# Side chains at the interface of a designed minibinder

Our target was a DUF3489 domain-containing protein from Alphaproteobacteria.

Target sequence: MASQTPKSSNHKKSKANTAAVSKAATAKPSKLDRVVTLLRQKKGASLEELCTITGWQIHSVRGAIAGSLKKKGHVITSEKIDGIRRYRIGETE

Starting binder sequence: PSEKERIAMEIIRRFYKELSKAKDMEEFEALFEIEAKIFVREMAKYFTVEEGKEILEKLKDKYGPMGWFEEEYEKYLQ

Predicted structure:
């Protein structure tokens, strides 16, 4: 009998008494996860908005789009709206 | 920072210095294809793929993720 299941105990419970147990970085959305969340919104996000939510310089945001998100299989589209380019995760059907 | 981290940070700095020459995302993506290969070639002079992954993970909050590194490194070895 083994009680060694460190990955499978993530629960959607209040974090009052389990903060020490759930302090692992795997319980928090990464900066890249936050980028994806924003890009899935109907209006998408500008590069400036993505810099704000991550604290990254613009080249790091561009690198995340060009490299990391594409590697994960996301399809990124963009459209210029009122002179500002906005990026979105497109549907991959 | 350790000597290994200083080497990696310099390679990252040069990578983004070249990419910053792009005027828009389209130019950035074109340069990225070239510069990612150069980045891996330079990293491979000093680091195994596992060492590079560890160092880049430590630096991702400052410089952003480089989740493409391992795949590009494997292509370089072929």
């Amino acid at each position: 009998m083994a009680s060694q299941t460190p990955k499978s105990s993530n629960h959607k419970k209040s974090k009052a008494n389990t903060a020490a147990v759930s302090k692992a970085a795997t319980a928090k959305p990464s900066k890249l996860d936050r980028v994806v969340t924003l890009l899935r919104q109907k209006k998408g996000a500008s590069l400036e908005e993505l810099c704000t939510i991550t604290g990254w310089q613009i080249h790091s945001v561009r690198g995340a789009i060009a490299g990391s998100l594409k590697k994960k299989g996301h399809v990124i589209t963009s459209e210029k709206i009122d002179g500002i380019r906005r990026y979105r995760i497109g549907e991959t059907e | 920072p350790s000597e290994k981290e200083r080497i990696a940070m310099e390679i990252i700095r040069r990578f983004y210095k070249e990419l910053s020459k792009a005027k828009d995302m389209e130019e950035f993506e074109a340069l990225f294809e070239i510069e990612a290969k150069i980045f891996v070639r330079e990293m491979a002079k000093y680091f195994t793929v596992e060492e590079g992954k560890e160092i880049l993970e430590k630096l991702k909050d400052k410089y952003g993720p480089m989740g493409w590194f391992e795949e590009e490194y494997e292509k370089y070895l072929q």

Every structure and binding effect here was predicted by computation, not measured.

## Around the target's R62

Let's begin with D to N at position 24 of the binder, in a loop where the aspartate only grazed the target's R62. Introduced into the starting design, this substitution lowered the predicted affinity, and it was dropped. The mutant could not be placed on the target with confidence. Asparagine has nearly the shape of aspartate without the charge, so an attraction to the arginine may have been lost.

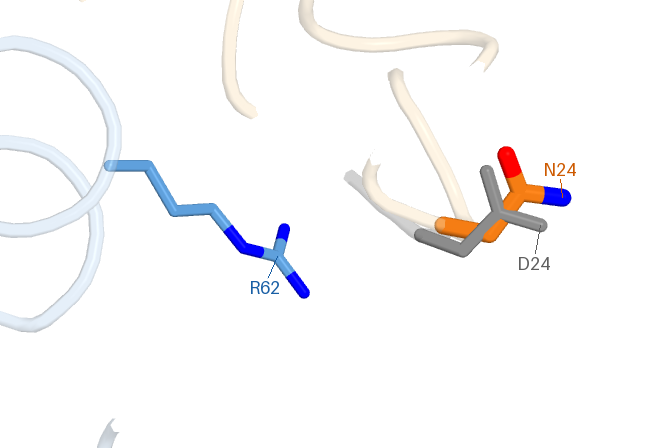
D to N at position 24, overlaid on the earlier pose, with the old side chain gray, the new one orange and the target's R62 blue. The close-ups each come from a single predicted structure, whose polar contacts are dashed; the text counts only contacts that most of the models share.

Next came F to L at position 28, in the binder's second helix, where the ring rested against the target's R62, G63 and A66. This left a far weaker binder in the prediction, so the starting design remained the current lead. No reliable bound arrangement emerged. Glycine exposes the backbone of a helix, and a broad ring probably covered G63 better than leucine could.

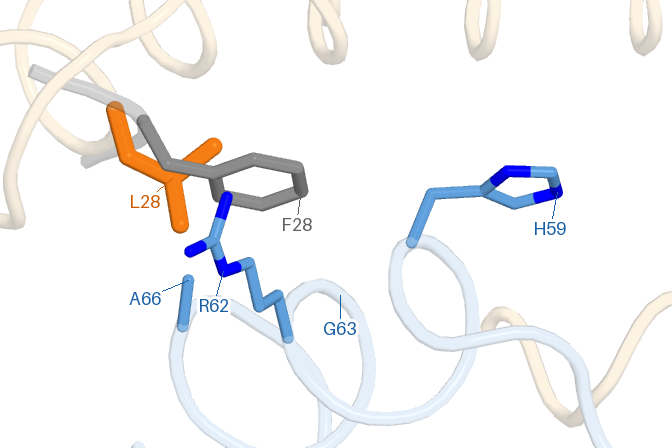
F to L at position 28, overlaid on the earlier pose beside the target's H59, R62, G63 and A66.

## Helix 4, behind the contact surface

In the binder's fourth helix, the next mutant carried F to Y at position 69, where the phenylalanine had no lasting contact with the target. The substitution improved predicted binding, and this mutant became the current lead. Tyrosine made no lasting contact either, so the contacts did not explain the gain.

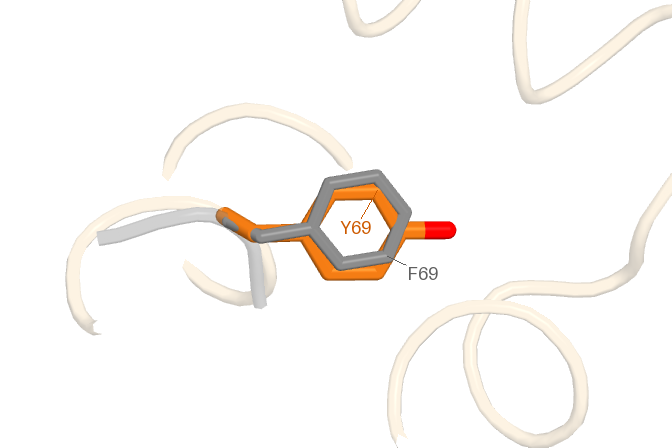
F to Y at position 69, with no target residue near enough to draw.

## Helix 2 and the loop before it

With Y69 in place, we came back to F to L at position 28. In the current lead, this ring lay against the target's H59 as well as R62, G63 and A66. The modelled affinity was severely compromised, and phenylalanine stayed. Once again there was no trustworthy complex, which suggested that the benefit of Y69 could not make up for the missing ring.

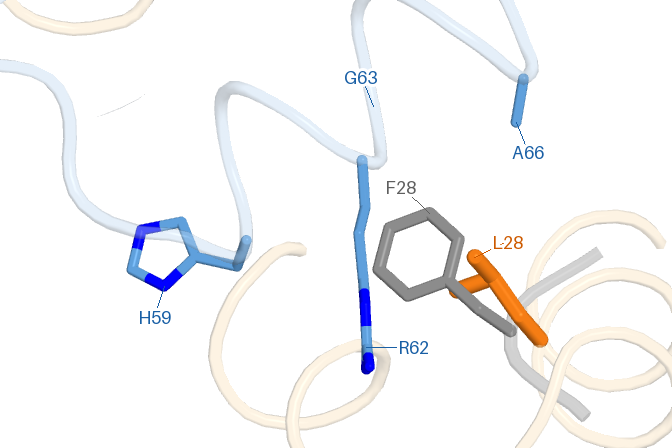
F to L at position 28 in the Y69 binder, superimposed on the earlier pose with the target's H59, R62, G63 and A66.

What about F to P at position 28, facing the same patch? Proline left the binder much weaker by prediction and was discarded. Its placement on the target was uncertain. Proline lacks the amide hydrogen that helps hold a helix together, so it may have distorted helix 2 besides removing the aromatic surface.

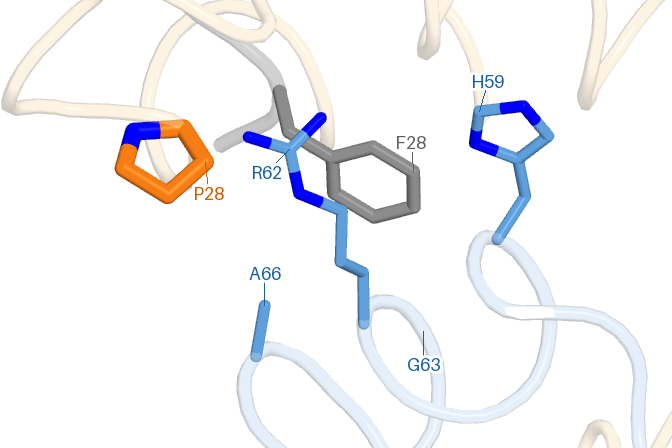
F to P at position 28, with the target's H59, R62, G63 and A66.

That same ring was exchanged for a charged side chain in F to E at position 28. This sharply weakened computed binding, and the current lead stood. No convincing pose was found, although you might have imagined glutamate pairing with the target's R62. Taken together, leucine, proline and glutamate suggested that this patch needed a large, flat, nonpolar side chain.

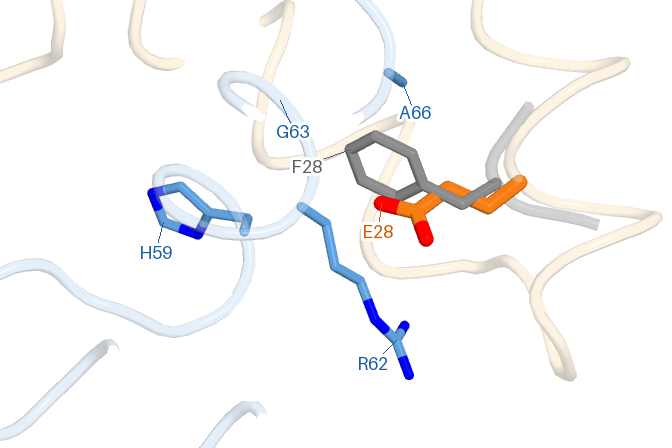
F to E at position 28, laid over the earlier pose near the target's H59, R62, G63 and A66.

In the preceding binder loop came A to D at position 22, where alanine lightly brushed the target's R62. The substitution gave a greatly reduced predicted affinity and was not kept. Without a dependable pose, we could only guess at the cause: perhaps a larger, charged group disturbed the loop. Simply putting an acid near that arginine was not enough.

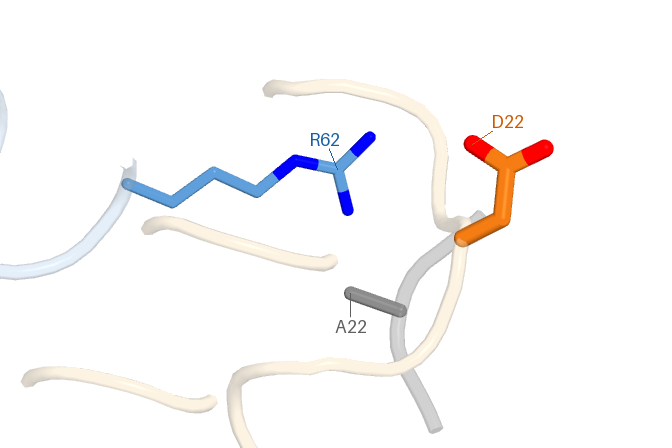
A to D at position 22, overlaid on the earlier pose next to the target's R62.

## Helix 3 and the loop after it

Across the interface, we had P to V at position 65. This binder loop proline nestled against the target's L32, W56, A64 and S68, with a backbone hydrogen bond to S68. Valine made for a far weaker predicted binder, so proline was retained. The mutant had no well-defined docking position. Because valine is similarly sized and nonpolar, the loss hinted that proline's ring shape or its restraint of the backbone mattered.

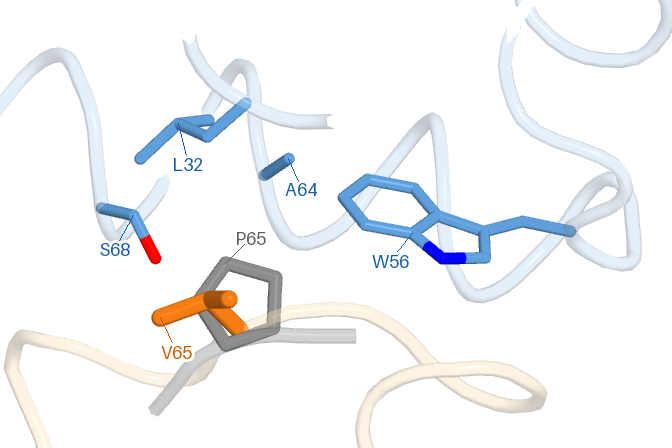
P to V at position 65, among the target's L32, W56, A64 and S68.

Then came a charge reversal, K to E at position 60, in the binder's third helix, where lysine made only glancing contact with the target's W56. It improved modelled binding and joined Y69 in the current lead. The new residue formed a backbone hydrogen bond with W56. The target is rich in lysine and arginine, so a negative charge may also have eased the approach of this helix.

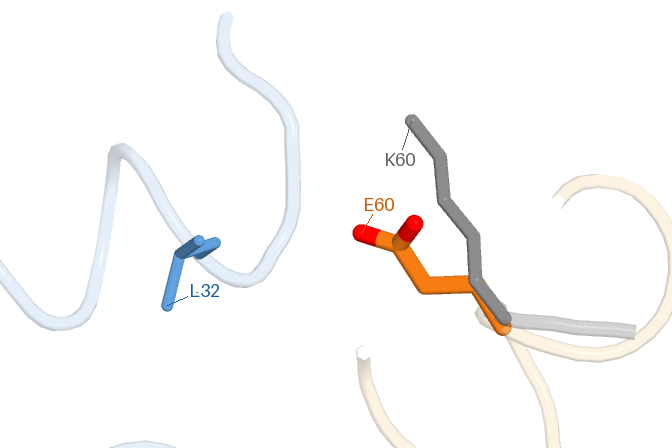
K to E at position 60, with the target's L32.

Back in the loop, the next substitution was M to F at position 66, where methionine just reached the target's S68. Introduced into the current lead, it raised the predicted affinity and was carried forward with E60 and Y69. Phenylalanine touched S68 just as lightly, so the contacts offered no explanation. The more rigid side chain might have steadied the loop.

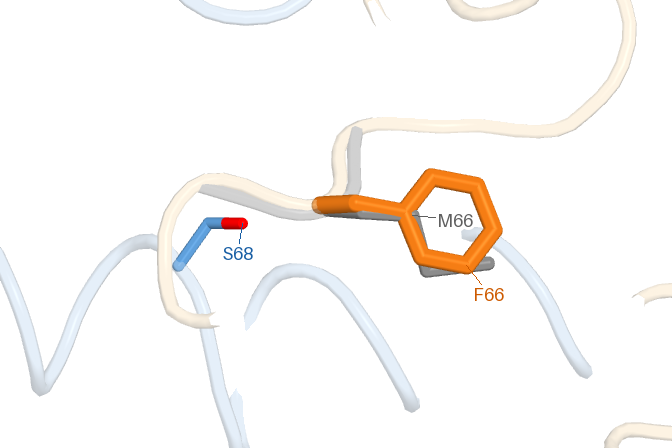
M to F at position 66, beside the target's S68.

## Helix 4 and the loop leading into it

Now consider E to A at position 71. This glutamate, in the binder's fourth helix, leaned on the target's K71 and formed a salt bridge with it. Alanine left a binder predicted to be about equally good, and the current lead kept its glutamate. The salt bridge was gone, and only a faint contact remained. Exposed ion pairs compete with water, which may be why this one counted for so little.

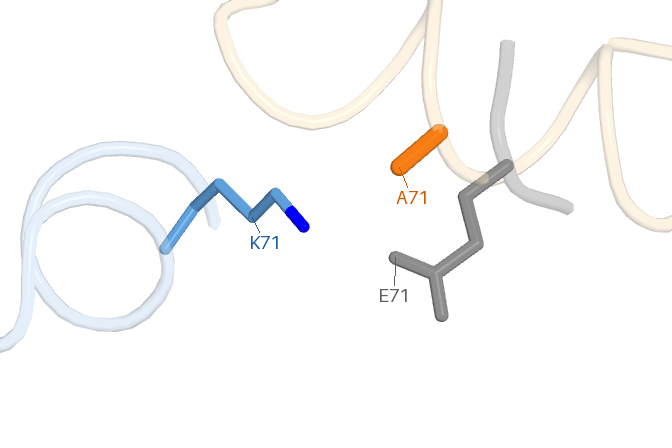
E to A at binder position 71, opposite the target's K71.

The following mutant had P to F at position 65, replacing the proline that sat against the target's L32, W56, A64 and S68. This greatly weakened predicted binding and was set aside. Phenylalanine still met L32, W56 and S68, but lost the contact with A64 and the backbone hydrogen bond to S68. The binder's G67 also lost its hydrogen bond to that serine, and its E71 parted from the target's K71. The bulky ring probably pushed the loop out of position.

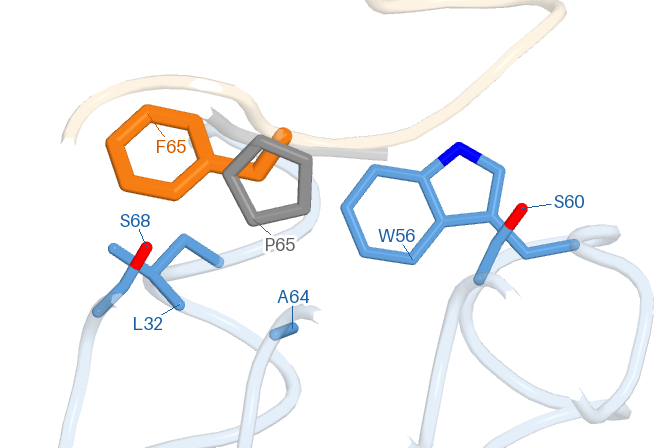
P to F at position 65, with the target's L32, W56, S60, A64 and S68.

A little further along was W to N at position 68, where the binder's tryptophan lay over the target's G67. The computed affinity fell steeply, and tryptophan stayed. Asparagine held no persistent contact. Elsewhere, the binder's Y16 lost the target's S60, and the binder's M25 and F32 lost the target's A66, although its A22 gained a backbone hydrogen bond to the target's R62. Such distant changes suggested that this ring over a glycine helped seat the whole binder.

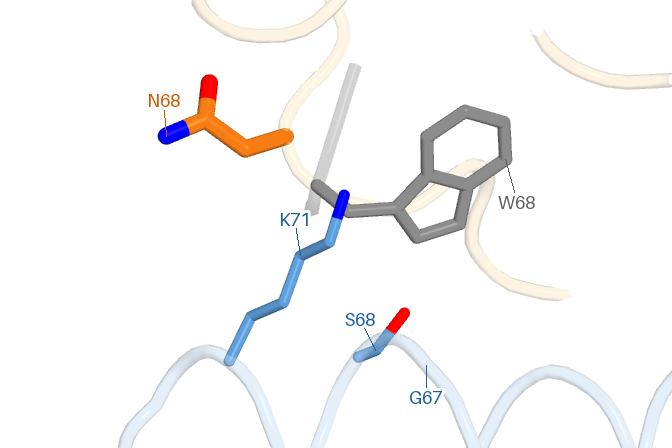
W to N at position 68, with the target's G67, S68 and K71.

The same helix was the site of Y to I at position 76, whose tyrosine did not consistently touch the target. The substitution had essentially no effect on predicted binding, and the current lead was unchanged. Isoleucine also stayed clear of the interface, so presumably little depended on having a ring here.

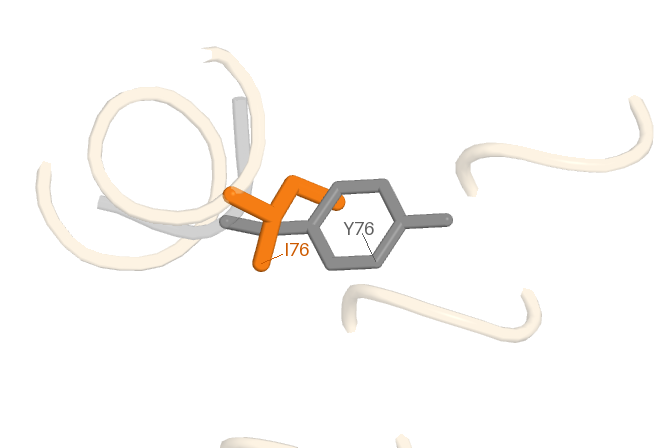
Y to I at position 76, with no target residue within drawing range.

## Helix 1 and the interface loops

In the binder's first helix, we turned to Y to S at position 16, where tyrosine pressed against the target's H59 and S60. Serine left a weaker binder in the model and was not adopted. It kept the contact with H59 but lost S60. The binder's M25 and F32 came away from the target's A66, while its A22 and K23 gained backbone hydrogen bonds to the target's R62. The binder seemed to have shifted, with the new bonds failing to repay the lost packing.

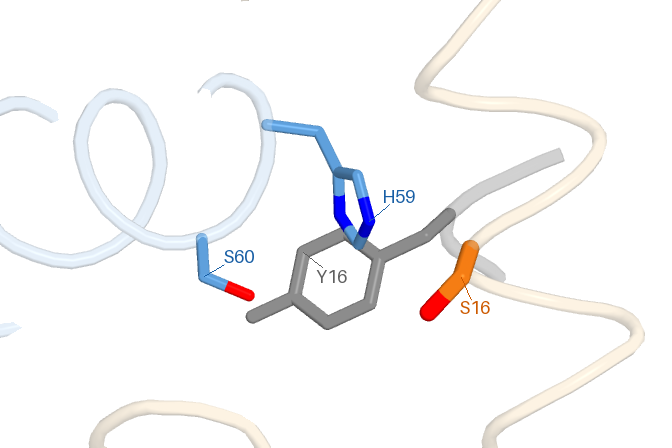
Y to S at position 16, beside the target's H59 and S60.

Another mutant carried P to I at position 65, again replacing the proline against the target's L32, W56, A64 and S68. It severely weakened predicted binding, and proline remained. Isoleucine merely skimmed S68. The binder's D61 lost its backbone hydrogen bond to the target's K31, and its E71 lost the salt bridge to the target's K71. With valine, phenylalanine and isoleucine all faring badly, the likely requirement was proline's compact, constrained geometry.

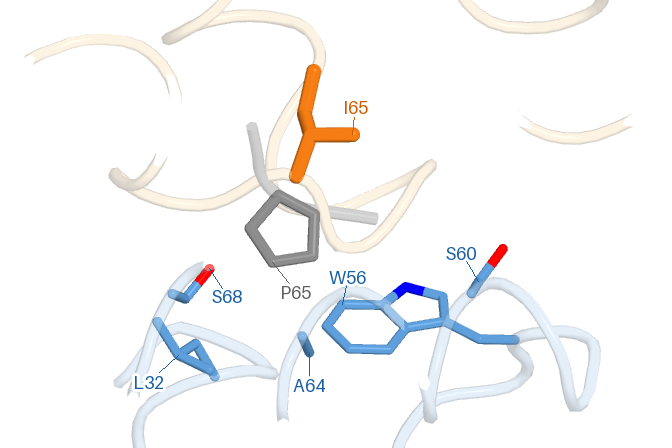
P to I at position 65, with the target's L32, W56, S60, A64 and S68.

Then we had K to I at position 23, a binder loop residue at the fringe of the target's R62. This left a binder expected to be about as good, and the current lead kept its lysine. Isoleucine made the same marginal contact, suggesting that neither side chain contributed much.

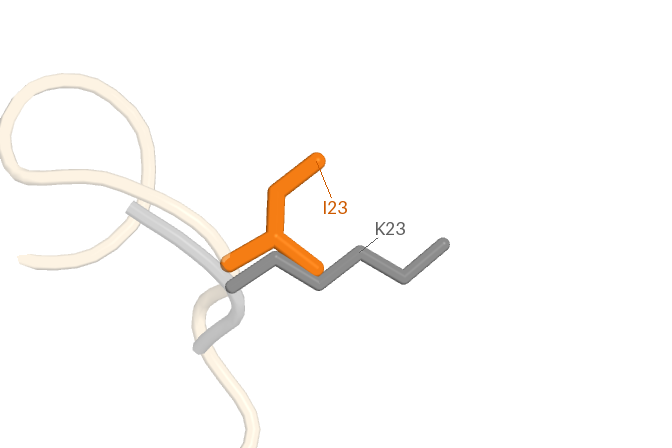
K to I at position 23, with no target residue close enough to be shown.

## What this target wants from a binder

The best design overall combined F to Y at position 69, K to E at position 60 and M to F at position 66. It was predicted to bind far better than the starting design, with a confidently modelled interface.

Final binder sequence: PSEKERIAMEIIRRFYKELSKAKDMEEFEALFEIEAKIFVREMAKYFTVEEGKEILEKLEDKYGPFGWYEEEYEKYLQ

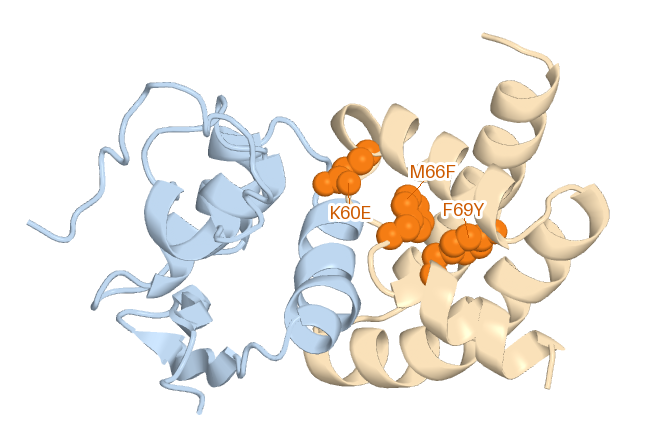
The whole final complex, with the target pale blue, the binder pale orange and the binder's substituted E60, F66 and Y69 as orange spheres.

So what should you take away? The predictions favored large aromatic side chains along the target helix bearing G63 and G67, with binder F28 covering the first glycine and binder W68 the second. They also favored the binder's Y16 over serine against the target's H59 and S60. The binder's M25 and F32 extended this nonpolar surface around the target's A66, though neither was varied.

Against the target's L32, W56, A64 and S68, the predictions favored proline at binder position 65. Around it, backbone hydrogen bonds linked binder E60, D61, Y63 and G67 to the target, and D61 also formed a salt bridge with the target's K31. Glutamate was preferred to lysine at binder position 60, while F66 and Y69 helped with little or no direct contact. Binder positions 23, 71 and 76 tolerated the substitutions tried, even at the cost of a salt bridge.

The predictions argued against shrinking the aromatic residues at binder positions 16, 28 and 68, trading P65 for another hydrophobic residue, neutralizing D24, or putting aspartate at position 22. Above all, they favored broad rings against the target's helix and a compact proline in the neighboring binder loop.